Substitutions in a minibinder against tryptophan synthase alpha chain

The target is the tryptophan synthase alpha chain from Enhygromyxa salina, possibly a single domain of it.

Target sequence: MMVGLSAGIVAGCLELEREVSCGDGWWDPQHEECDPRDDSHLDECRKRGWKRDATCDPVTCELRASEEDCAMCGDGVASHTEECDGEDLRGTTCSAGVGLPTCRSDCTLDHSMCPPVCGDDIVSGAEECEPTASCATDDDCPLGTVCYQAFGQCVAVGENFAPNLNCGAYNNEAIGVDKPYTSGTIDRCTSECLFGRNDCGFCGDGVLDPSYKDLVFPTGELIEFPSEKCDGNHVADQQQLVNYCAPLCPSDSPNNGDVVVLCDFECNAGCSGFAPPDNIAPGPDAFGCCLAKGSPCPKFDTEGVPDFPCCSWLENPNWLADEKCVIQETGAIPVVFVCP

Starting binder sequence: MSREELLELYVRSQAEGVVRMILIPNKYDLDTNGVDPSKVLKSMEIFESVIEEIVEKIHKKFPDLSKSEILELVKKGIKEKLAEKLKEEYGVEI

The two are predicted to dock like this:
């Protein structure tokens, strides 16, 4: 046995030369900060308020207890800035008292497997959000929530949060996929901890949605969302329909500004353009090519007019001959007949 | 219009519609954080039932093609249109 104060006090056989090397199981504070087989330094991170153990370099015997060493995400020990790390949940359980949250790779807690408890400010289970307080800015909101400034509401949101209000960003498994939302704006976080979808629309609901802007959290920047080009029989820009119909309705007549050719159409699945209707059979007259209102009326054998019916004649097959063409302007000379 | 041209029109028109539906949920990331092509392509899985409905509609018009053949045409059309939109609007190649 050697004593560090063995300078002359111990009678007889003193062992003065116990040399220490890194990894020999003896901590020698004069030559090494730690020894990897000696536990006396493990609490150095914990003394500073970090949850992980400090480590000892097995080659150099240097103590690894810097802020960087103590704070590493992914090392299985949750630090002050981490909610969790691997299996270390810092004693957190689900709000219902049943089950445990999981730890994400960014050292935040994931409550998605917890039973849902709306009103606990934690997004869990099938919850999409947690409403907390009224706000004008994020400064009005509790830590861990953001201000939905469009509604004046603080919300906590889950990992699937998209920082915009477009209903299409929240098409998750809970609402099905047969008719996914493509337009409209989430209107609030409800008392059921679900986003309010009263103003949401989808392609084919009979409402033509123009382009609109949405708020981007947290900056309040507006991001413009693309408009529908059609919905049902509504068309946002008739020129786009004319352009779609042109290759389907070939004619020897020039396409001047007086002649407008339209055709049968449906909206495509996303209301971004036109598609042939389901009832079109292949063949030369399959597309229902017709002259739009105001085009020169073909019944008067007008030169340069394609040999298509007026669209109104297809819609009104029982019209009498005197109803099929109308005078463009009463009293004009020459008299011009147009499609009604 | 030939039968082949009509099939191509159906496929292209519907594929463009699906591309809009894919781009809406990704618009924030595309505008602010840049394009991750694999993440955008993976979002096609959300719209599997819409794609199945499109395949059924085309199959009614072209019953001589199998639904599997039509599905592959539609998927190819969607990927081609998506690639065009990403390149045109964001300068990204996929």
């Amino acid at each position: 046995m050697m004593v560090g104060l063995s300078a002359g006090i111990v009678a007889g056989c003193l062992e003065l030369e116990r040399e220490v090397s890194c990894g020999d199981g003896w901590w020698d504070p004069q030559h090494e900060e730690c020894d990897p087989r000696d536990d006396s330094h493990l609490d150095e991170c914990r003394k500073r308020g970090w949850k992980r153990d400090a480590t000892c370099d097995p080659v150099t015997c240097e103590l690894r207890a810097s802020e960087e060493d103590c704070a590493m995400c992914g090392d299985g020990v949750a630090s002050h800035t981490e909610e969790c790390d691997g299996e270390d949940l810092r004693g957190t359980t689900c709000s219902a008292g049943v089950g445990l949250p999981t730890c994400r790779s960014d050292c935040t807690l994931d409550h998605s497997m917890c039973p849902p408890v709306c009103g606990d400010d934690i997004v869990s289970g099938a919850e999409e959000c947690e409403p907390t307080a009224s706000c004008a800015t994020d400064d009005d909101c509790p830590l861990g929530t953001v201000c939905y400034q469009a509604f004046g509401q603080c919300v906590a949101v889950g990992e699937n949060f998209a920082p915009n209000l477009n209903c299409g960003a929240y098409n998750n498994e809970a609402i099905g996929v047969d008719k996914p939302y493509t337009s409209g704006t989430i209107d609030r976080c409800t008392s059921e901890c679900l986003f309010g979808r009263n103003d949401c629309g989808f392609c084919g609901d009979g409402v033509l949605d123009p382009s609109y802007k949405d708020l981007v959290f947290p900056t309040g920047e507006l991001i413009e969302f693309p408009s529908e080009k059609c919905d049902g029989n509504h068309v946002a820009d008739q020129q786009q329909l004319v352009n779609y119909c042109a290759p389907l309705c070939p004619s020897d007549s020039p396409n001047n500004g007086d002649v407008v050719v339209l055709c049968d159409f449906e909206c495509n699945a996303g209301c971004s353009g036109f598609a042939p209707p389901d009832n079109i059979a292949p063949g030369p007259d399959a597309f229902g090519c017709c002259l739009a209102k105001g085009s020169p009326c073909p019944k008067f054998d007008t030169e340069g007019v394609p040999d298509f019916p007026c669209c109104s004649w297809l819609e009104n097959p029982n019209w009498l001959a005197d109803e099929k063409c109308v005078i463009q302007e009463t009293g004009a000379i020459p008299v011009v007949f147009v499609c009604p | 219009m030939s039968r082949e041209e009509l099939l191509e029109l159906y496929v292209r028109s519907q594929a463009e519609g699906v591309v809009r539906m894919i781009l809406i949920p990704n618009k924030y990331d595309l505008d602010t954080n840049g394009v991750d092509p694999s993440k955008v392509l993976k979002s096609m899985e959300i719209f599997e039932s819409v794609i199945e409905e499109i395949v059924e509609k085309i199959h009614k018009k072209f019953p001589d093609l199998s639904k599997s053949e039509i599905l592959e045409l539609v998927k190819k059309g969607i990927k081609e249109k998506l690639a065009e939109k990403l390149k045109e609007e964001y300068g990204v190649e996929i």

Every structure here is computed, and every verdict on binding comes from a prediction of the interface, not a measurement.

Round 1 makes Y10F/S49Y in the binder, and predicted binding is about the same. In the first helix, F10 keeps the tyrosine's contact with target P276 and rests against P277, but has no hydroxyl to bond to that proline's backbone. In the second helix, Y49 only grazes target D178, whose backbone the serine hydrogen-bonded. A new salt bridge from binder K60 to target D278 may offset these losses. The starting design remains the parent, the best design so far.

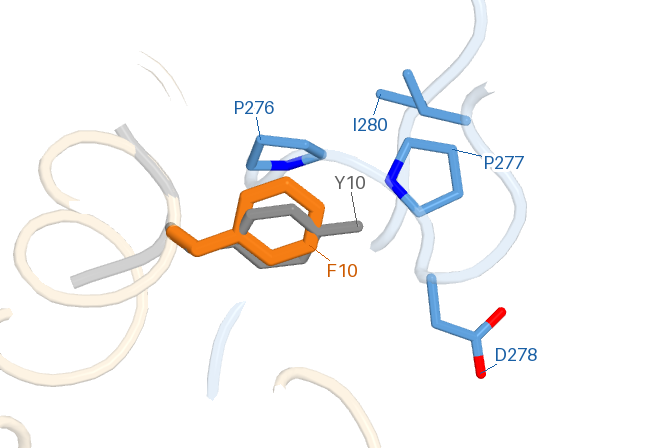
Y10F beside target P276, P277, D278 and I280, with the old side chain gray, the new one orange and target residues blue. Only one of the repeated predictions is pictured each time, with dashes for its possible hydrogen bonds; the discussion ignores those that don't recur across predictions.

With G17H/F47L in round 2, predicted binding is much weaker, and the binder cannot be placed reliably. In the parent, the backbone of G17 hydrogen-bonds to target S272, and F47 lies against target P180. Glycine lets a helix approach its partner very closely, so a histidine ring may not fit, although the pair does not separate this from the loss of the phenyl ring.

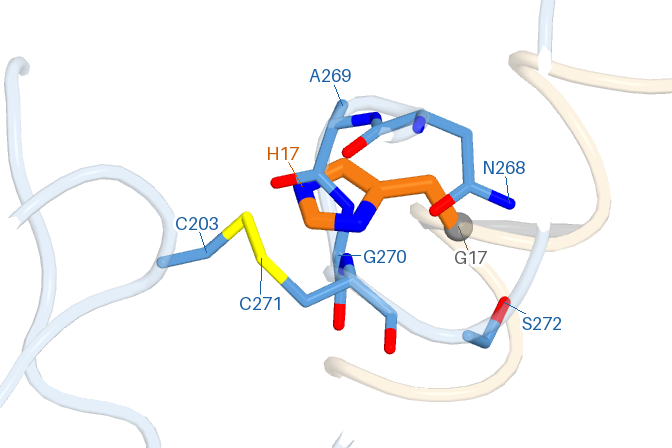
G17H laid onto the parent's pose, near target N268, G270 and S272.

Round 3 tries L6N/E53Q, and predicted binding is weaker. Binder L6 sits against target P276 and F287, a nonpolar surface that the polar asparagine only brushes. Q53 gains a hydrogen bond to the backbone of target D178, where the glutamate had just a faint contact with K179. The lost hydrophobic packing is the likelier cause.

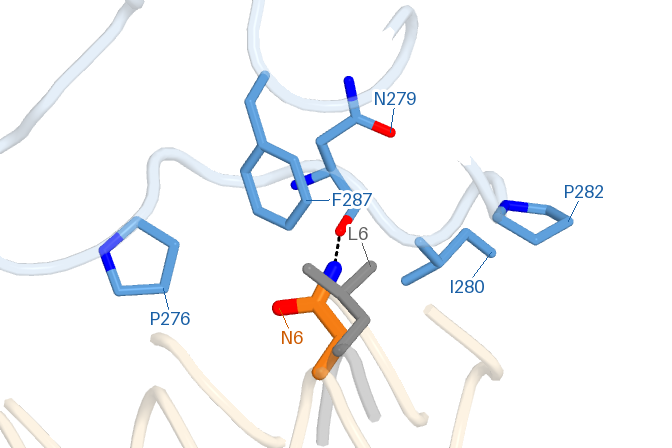
L6N beside target P276, I280 and F287.

E16R/S49A, in round 4, makes predicted binding far weaker and leaves no dependable model of the complex. Alanine cannot make the hydrogen bond from binder S49 to target D178, but round 1 lost that bond without harm. Suspicion falls on the charge reversal at binder position 16. The contacts do not explain it, since E16 bonds to target S272 through its backbone, which arginine shares.

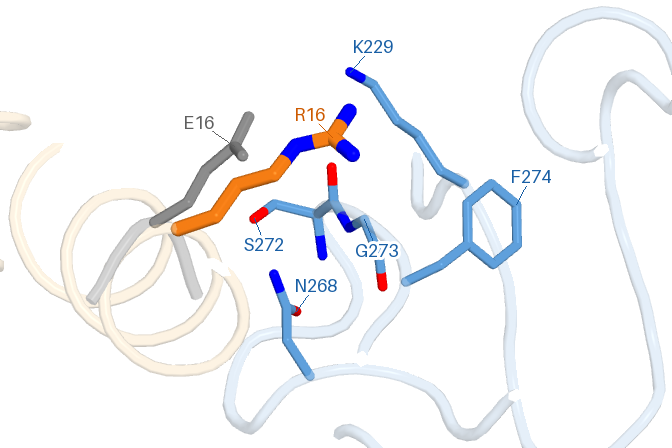
E16R laid onto the parent's pose, near target K229, S272 and F274.

Predicted binding is also much weaker for S13E/G17S in round 5, with the binder's position uncertain. These residues lie a turn apart on the first helix. The backbone of S13 bonds to target N268, while the residue also bonds to the backbone of F274 and touches A275; G17 meets target S272. Both substitutions add bulk where the chains run close together, so crowding is a plausible cause.

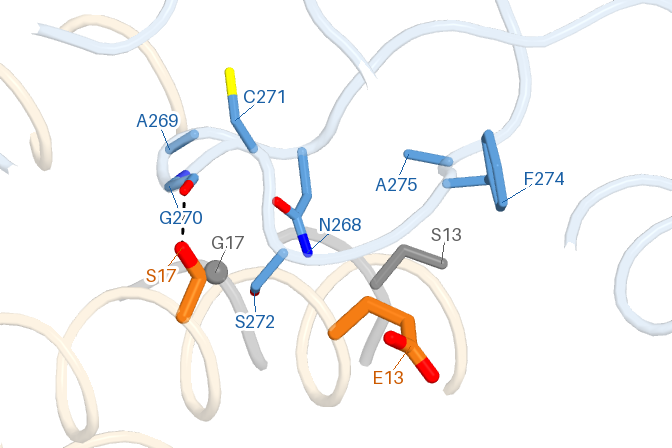
G17S and S13E among target N268, S272, F274 and A275.

Round 6 introduces M21H/F47W and gives weaker predicted binding. H21 keeps the methionine's contacts with target P180 and G270 and adds T182, while W47 stays on P180. Elsewhere, binder Y28 trades target I223 for F217, and the hydrogen bond from binder K61 to the backbone of target I280 gives way to one with P277. Bulkier, more polar rings around P180 may shift the binder, but the contacts give no clear cause.

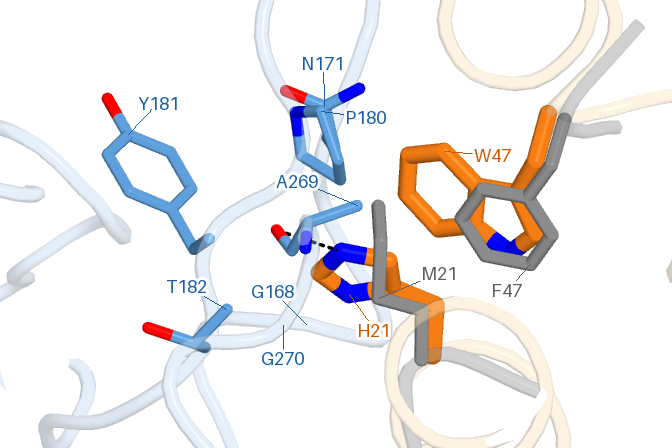
M21H and F47W near target P180, T182 and G270.

In round 7, E16L/K27V weakens predicted binding sharply, and no reliable arrangement emerges. The long side chain of binder K27 lies along target I223 and F225, which a short, branched valine may not reach. Leucine removes the charge of binder E16, the position also changed in round 4. Either substitution could be responsible.

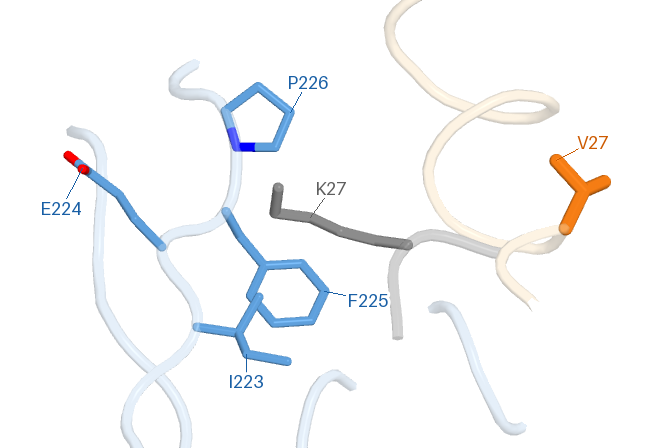
K27V laid onto the parent's pose, beside target I223, E224 and F225.

Round 8 makes Y28E/K57Q; predicted binding is much weaker and the docking is uncertain. The ring of binder Y28 covers target P163, V216 and I223, a hydrophobic patch poorly suited to a carboxylate. In the second helix, K57 forms a salt bridge with target E266 that neutral glutamine cannot reproduce. Both losses are plausible causes, and their shares are unknown.

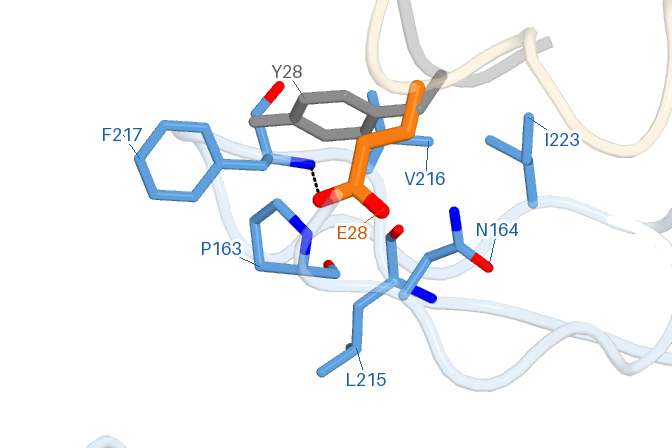
Y28E near target P163, V216 and I223.

F47A/E53Q leaves predicted binding essentially unchanged in round 9, and the parent is kept. Neither new residue holds a lasting contact with the target, but binder I46 now meets target P180, which F47 had covered. The phenyl ring appears dispensable when a neighbor can stand in. This result also points toward G17H as the problem in round 2 and L6N in round 3.

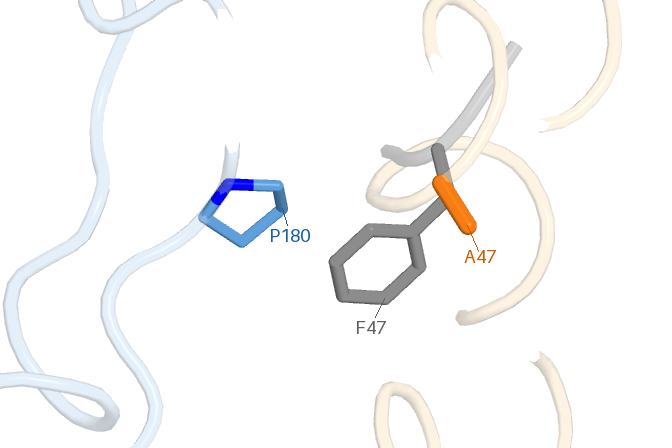
F47A beside target P180.

Round 10 pairs E16R/F47L, and predicted binding falls far below the parent's, with no trustworthy placement. The parent's contacts at these positions are the backbone bond to target S272 and the ring against target P180. Since position 47 tolerates even alanine, E16R is the stronger suspect, though leucine has never been tried there alone. Every variant lacking binder E16 has fared badly, suggesting that its negative charge matters.

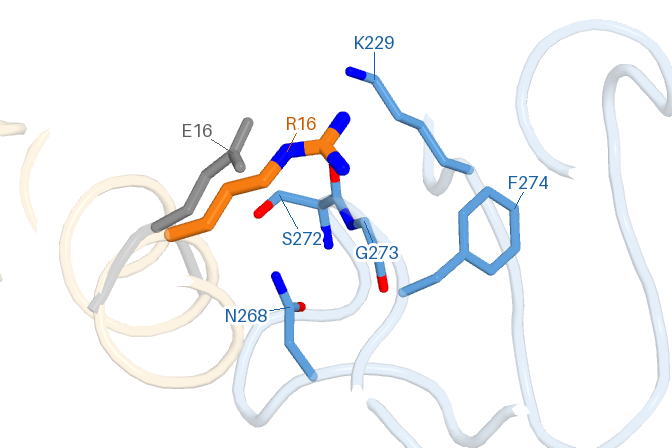
E16R laid onto the parent's pose, with target K229, N268 and S272.

For L9R/S13E in round 11, predicted binding is weaker. R9 gives up the leucine's hydrophobic contacts with target L248 and P276, and instead lies against Y244 and bonds to its backbone. E13 keeps the backbone bond to target N268 but loses the serine's contacts with F274 and A275. Binder M1 also leaves target F287. Charged side chains seem to suit this region poorly, yet the complex still forms in the model, hinting that G17S contributed to the larger drop in round 5.

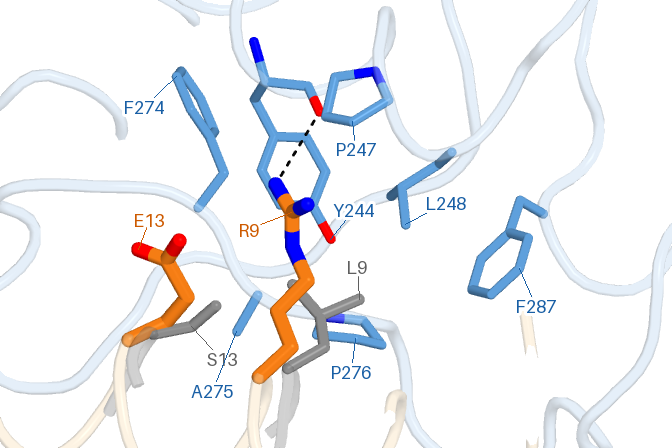
L9R and S13E near target Y244, L248, F274 and P276.

Round 12 brings G17K/P25A and much weaker predicted binding, again without a credible docking. Binder P25 has only a glancing contact with target G168 and A169, so alanine removes little at the interface, though it could alter the helix. Lysine puts a long side chain where the binder's backbone meets target S272. As with histidine and serine, a lack of room at position 17 is the simplest reading.

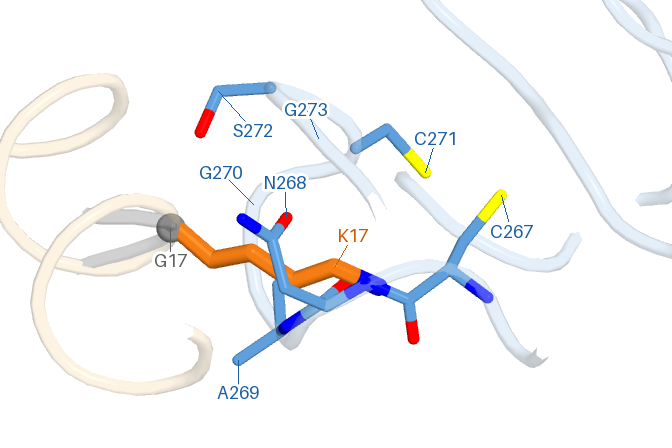
G17K laid onto the parent's pose, near target N268, G270 and S272.

With Y10W/S49H in round 13, predicted binding is stronger. W10 gives up the tyrosine's hydrogen bond to target P277, but its broader ring spans P276, D278 and I280. H49 preserves the serine's bond to the backbone of target D178, and binder Q14 gains contact with target A275. Compared with F10 and Y49 in round 1, this pair covers more of the target loop and retains the D178 bond; either feature may help. The variant becomes the parent.

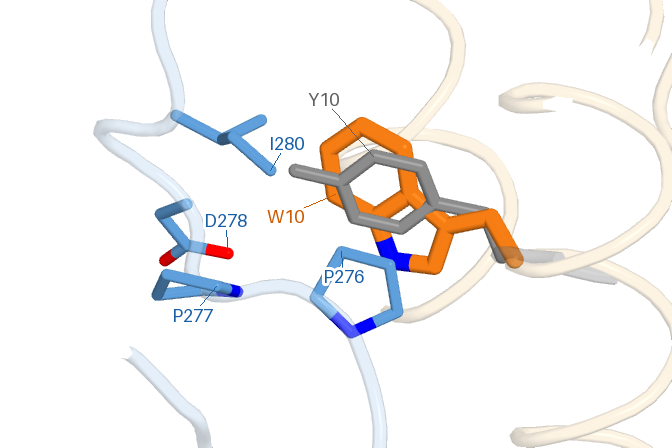
Y10W beside target P276, P277, D278 and I280.

Round 14 tries Q14V/I54Y on this parent, and predicted binding is far weaker, with the binder's placement unresolved. Binder Q14 lies against target N268 and A275 and hydrogen-bonds to the backbone of A269, which binder I54 touches from the second helix. Valine cannot make that bond, and tyrosine may be too large for the site. Both disturb the surroundings of A269, so neither can be singled out.

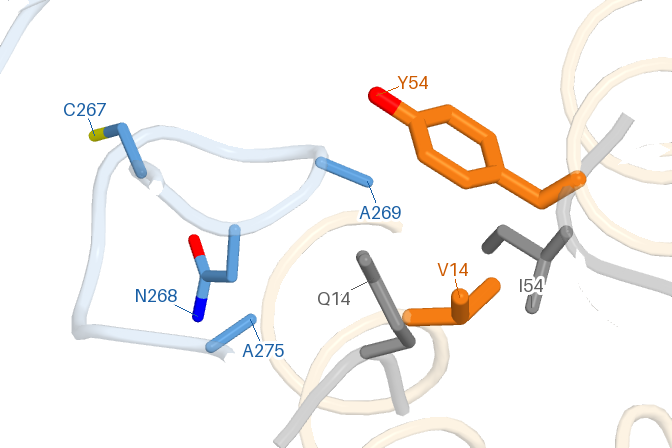
Q14V and I54Y near target N268, A269 and A275.

Predicted binding holds about level with Q14E/R20K in round 15. E14 retains contact with target N268 and the bond to A269, though not the contact with A275. K20 loses the arginine's hydrogen bonds to the backbones of target P226, S227 and G270, and sits near the like charge of K229. Binder I24 and P25 gain contacts with target P226 and A169, respectively, but why so much loss is tolerated is unclear. The parent is unchanged.

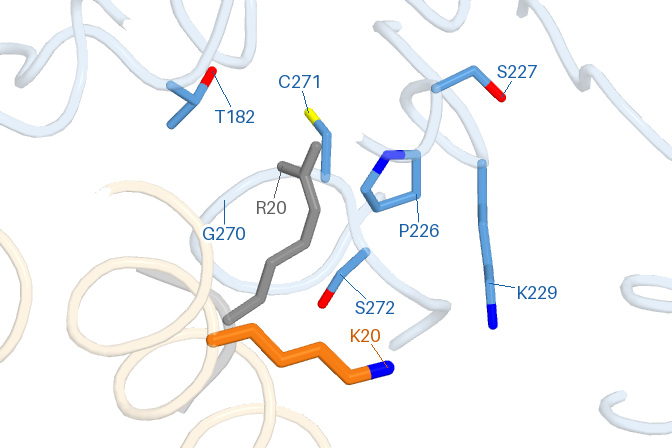
R20K near target P226, S227, K229 and G270.

Round 16 makes M21L/P25R, and predicted binding is stronger. L21 stays against target P180 and G270, losing the methionine's contact with A269. Where proline scarcely reached the target, R25 lies along A169 and hydrogen-bonds to the backbones of A169 and N171. Binder I24 now meets target G168, and binder I46 and F47 meet N171. Engaging this part of the target probably explains the gain, although leucine's fit or the removal of a helical proline may contribute. Both substitutions are carried forward.

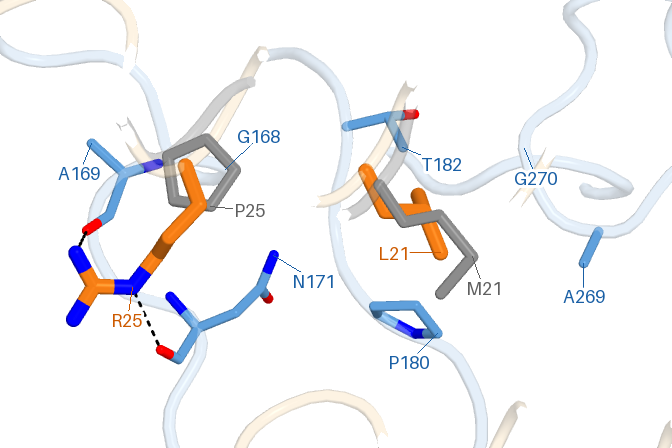
M21L and P25R near target A169, N171, P180 and G270.

E48H/V50I, in round 17, makes little difference to predicted binding. Binder E48 only skims target E173, and histidine makes no persistent contact. I50 rests on target P180 as the valine did, so its extra methylene appears to add little. The parent stands.

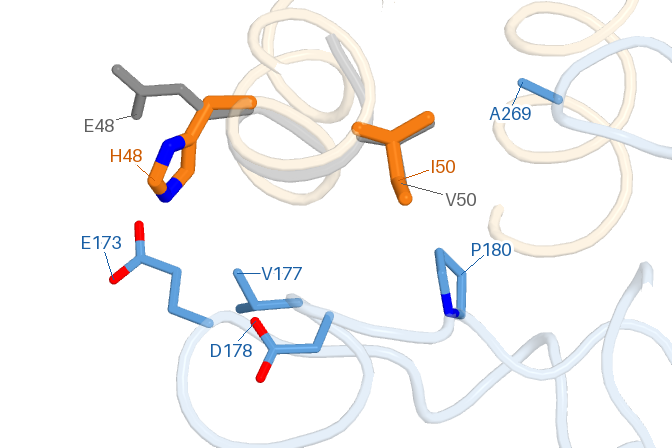
V50I and E48H near target E173, D178 and P180.

The best design is that of round 16, carrying Y10W/M21L/P25R/S49H. Its modelled interface is confident, and its predicted binding is much stronger than that of the starting design.

Final binder sequence: MSREELLELWVRSQAEGVVRLILIRNKYDLDTNGVDPSKVLKSMEIFEHVIEEIVEKIHKKFPDLSKSEILELVKKGIKEKLAEKLKEEYGVEI

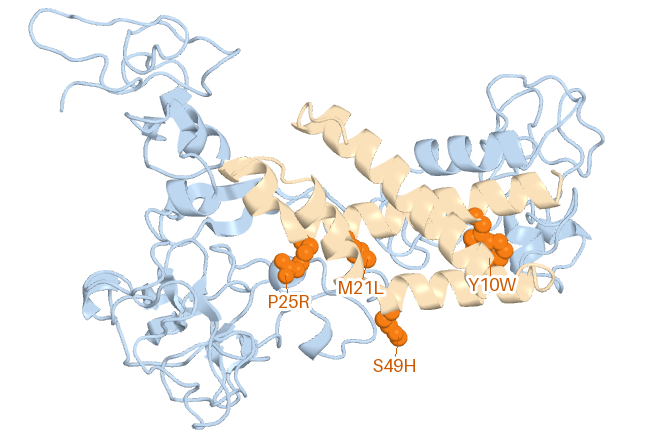
The whole final complex, with the target pale blue, the binder pale orange and side chains that differ from the start as orange spheres.

The predictions favor a binder whose first helix lies close along the target's loops, with the qualification that every substitution was judged in a pair. At one end, they favor leucines at binder positions 6 and 9 against target L248, P276 and F287, and tryptophan at 10 across P276 and I280. In the middle, beside target N268 to A275, they favor a small serine at 13, glutamine or glutamate at 14, glutamate at 16 and glycine at 17. Farther along, they favor a nonpolar residue at 21 against target P180, arginine at 25 to reach the backbones of A169 and N171, a long side chain at 27 over I223 and F225, and an aromatic ring at 28 on P163, V216 and I223.

On the second helix, the favored design has histidine at 49 bonding to target D178, isoleucine at 54 against A269, and lysine at 57 pairing with E266. Binder positions 20, 47, 48, 50 and 53 tolerate some change. The predictions argue against adding bulk at 13, 17 or 54, removing the negative charge at 16, and putting polar or charged residues on the hydrophobic contacts at 6, 9 and 28.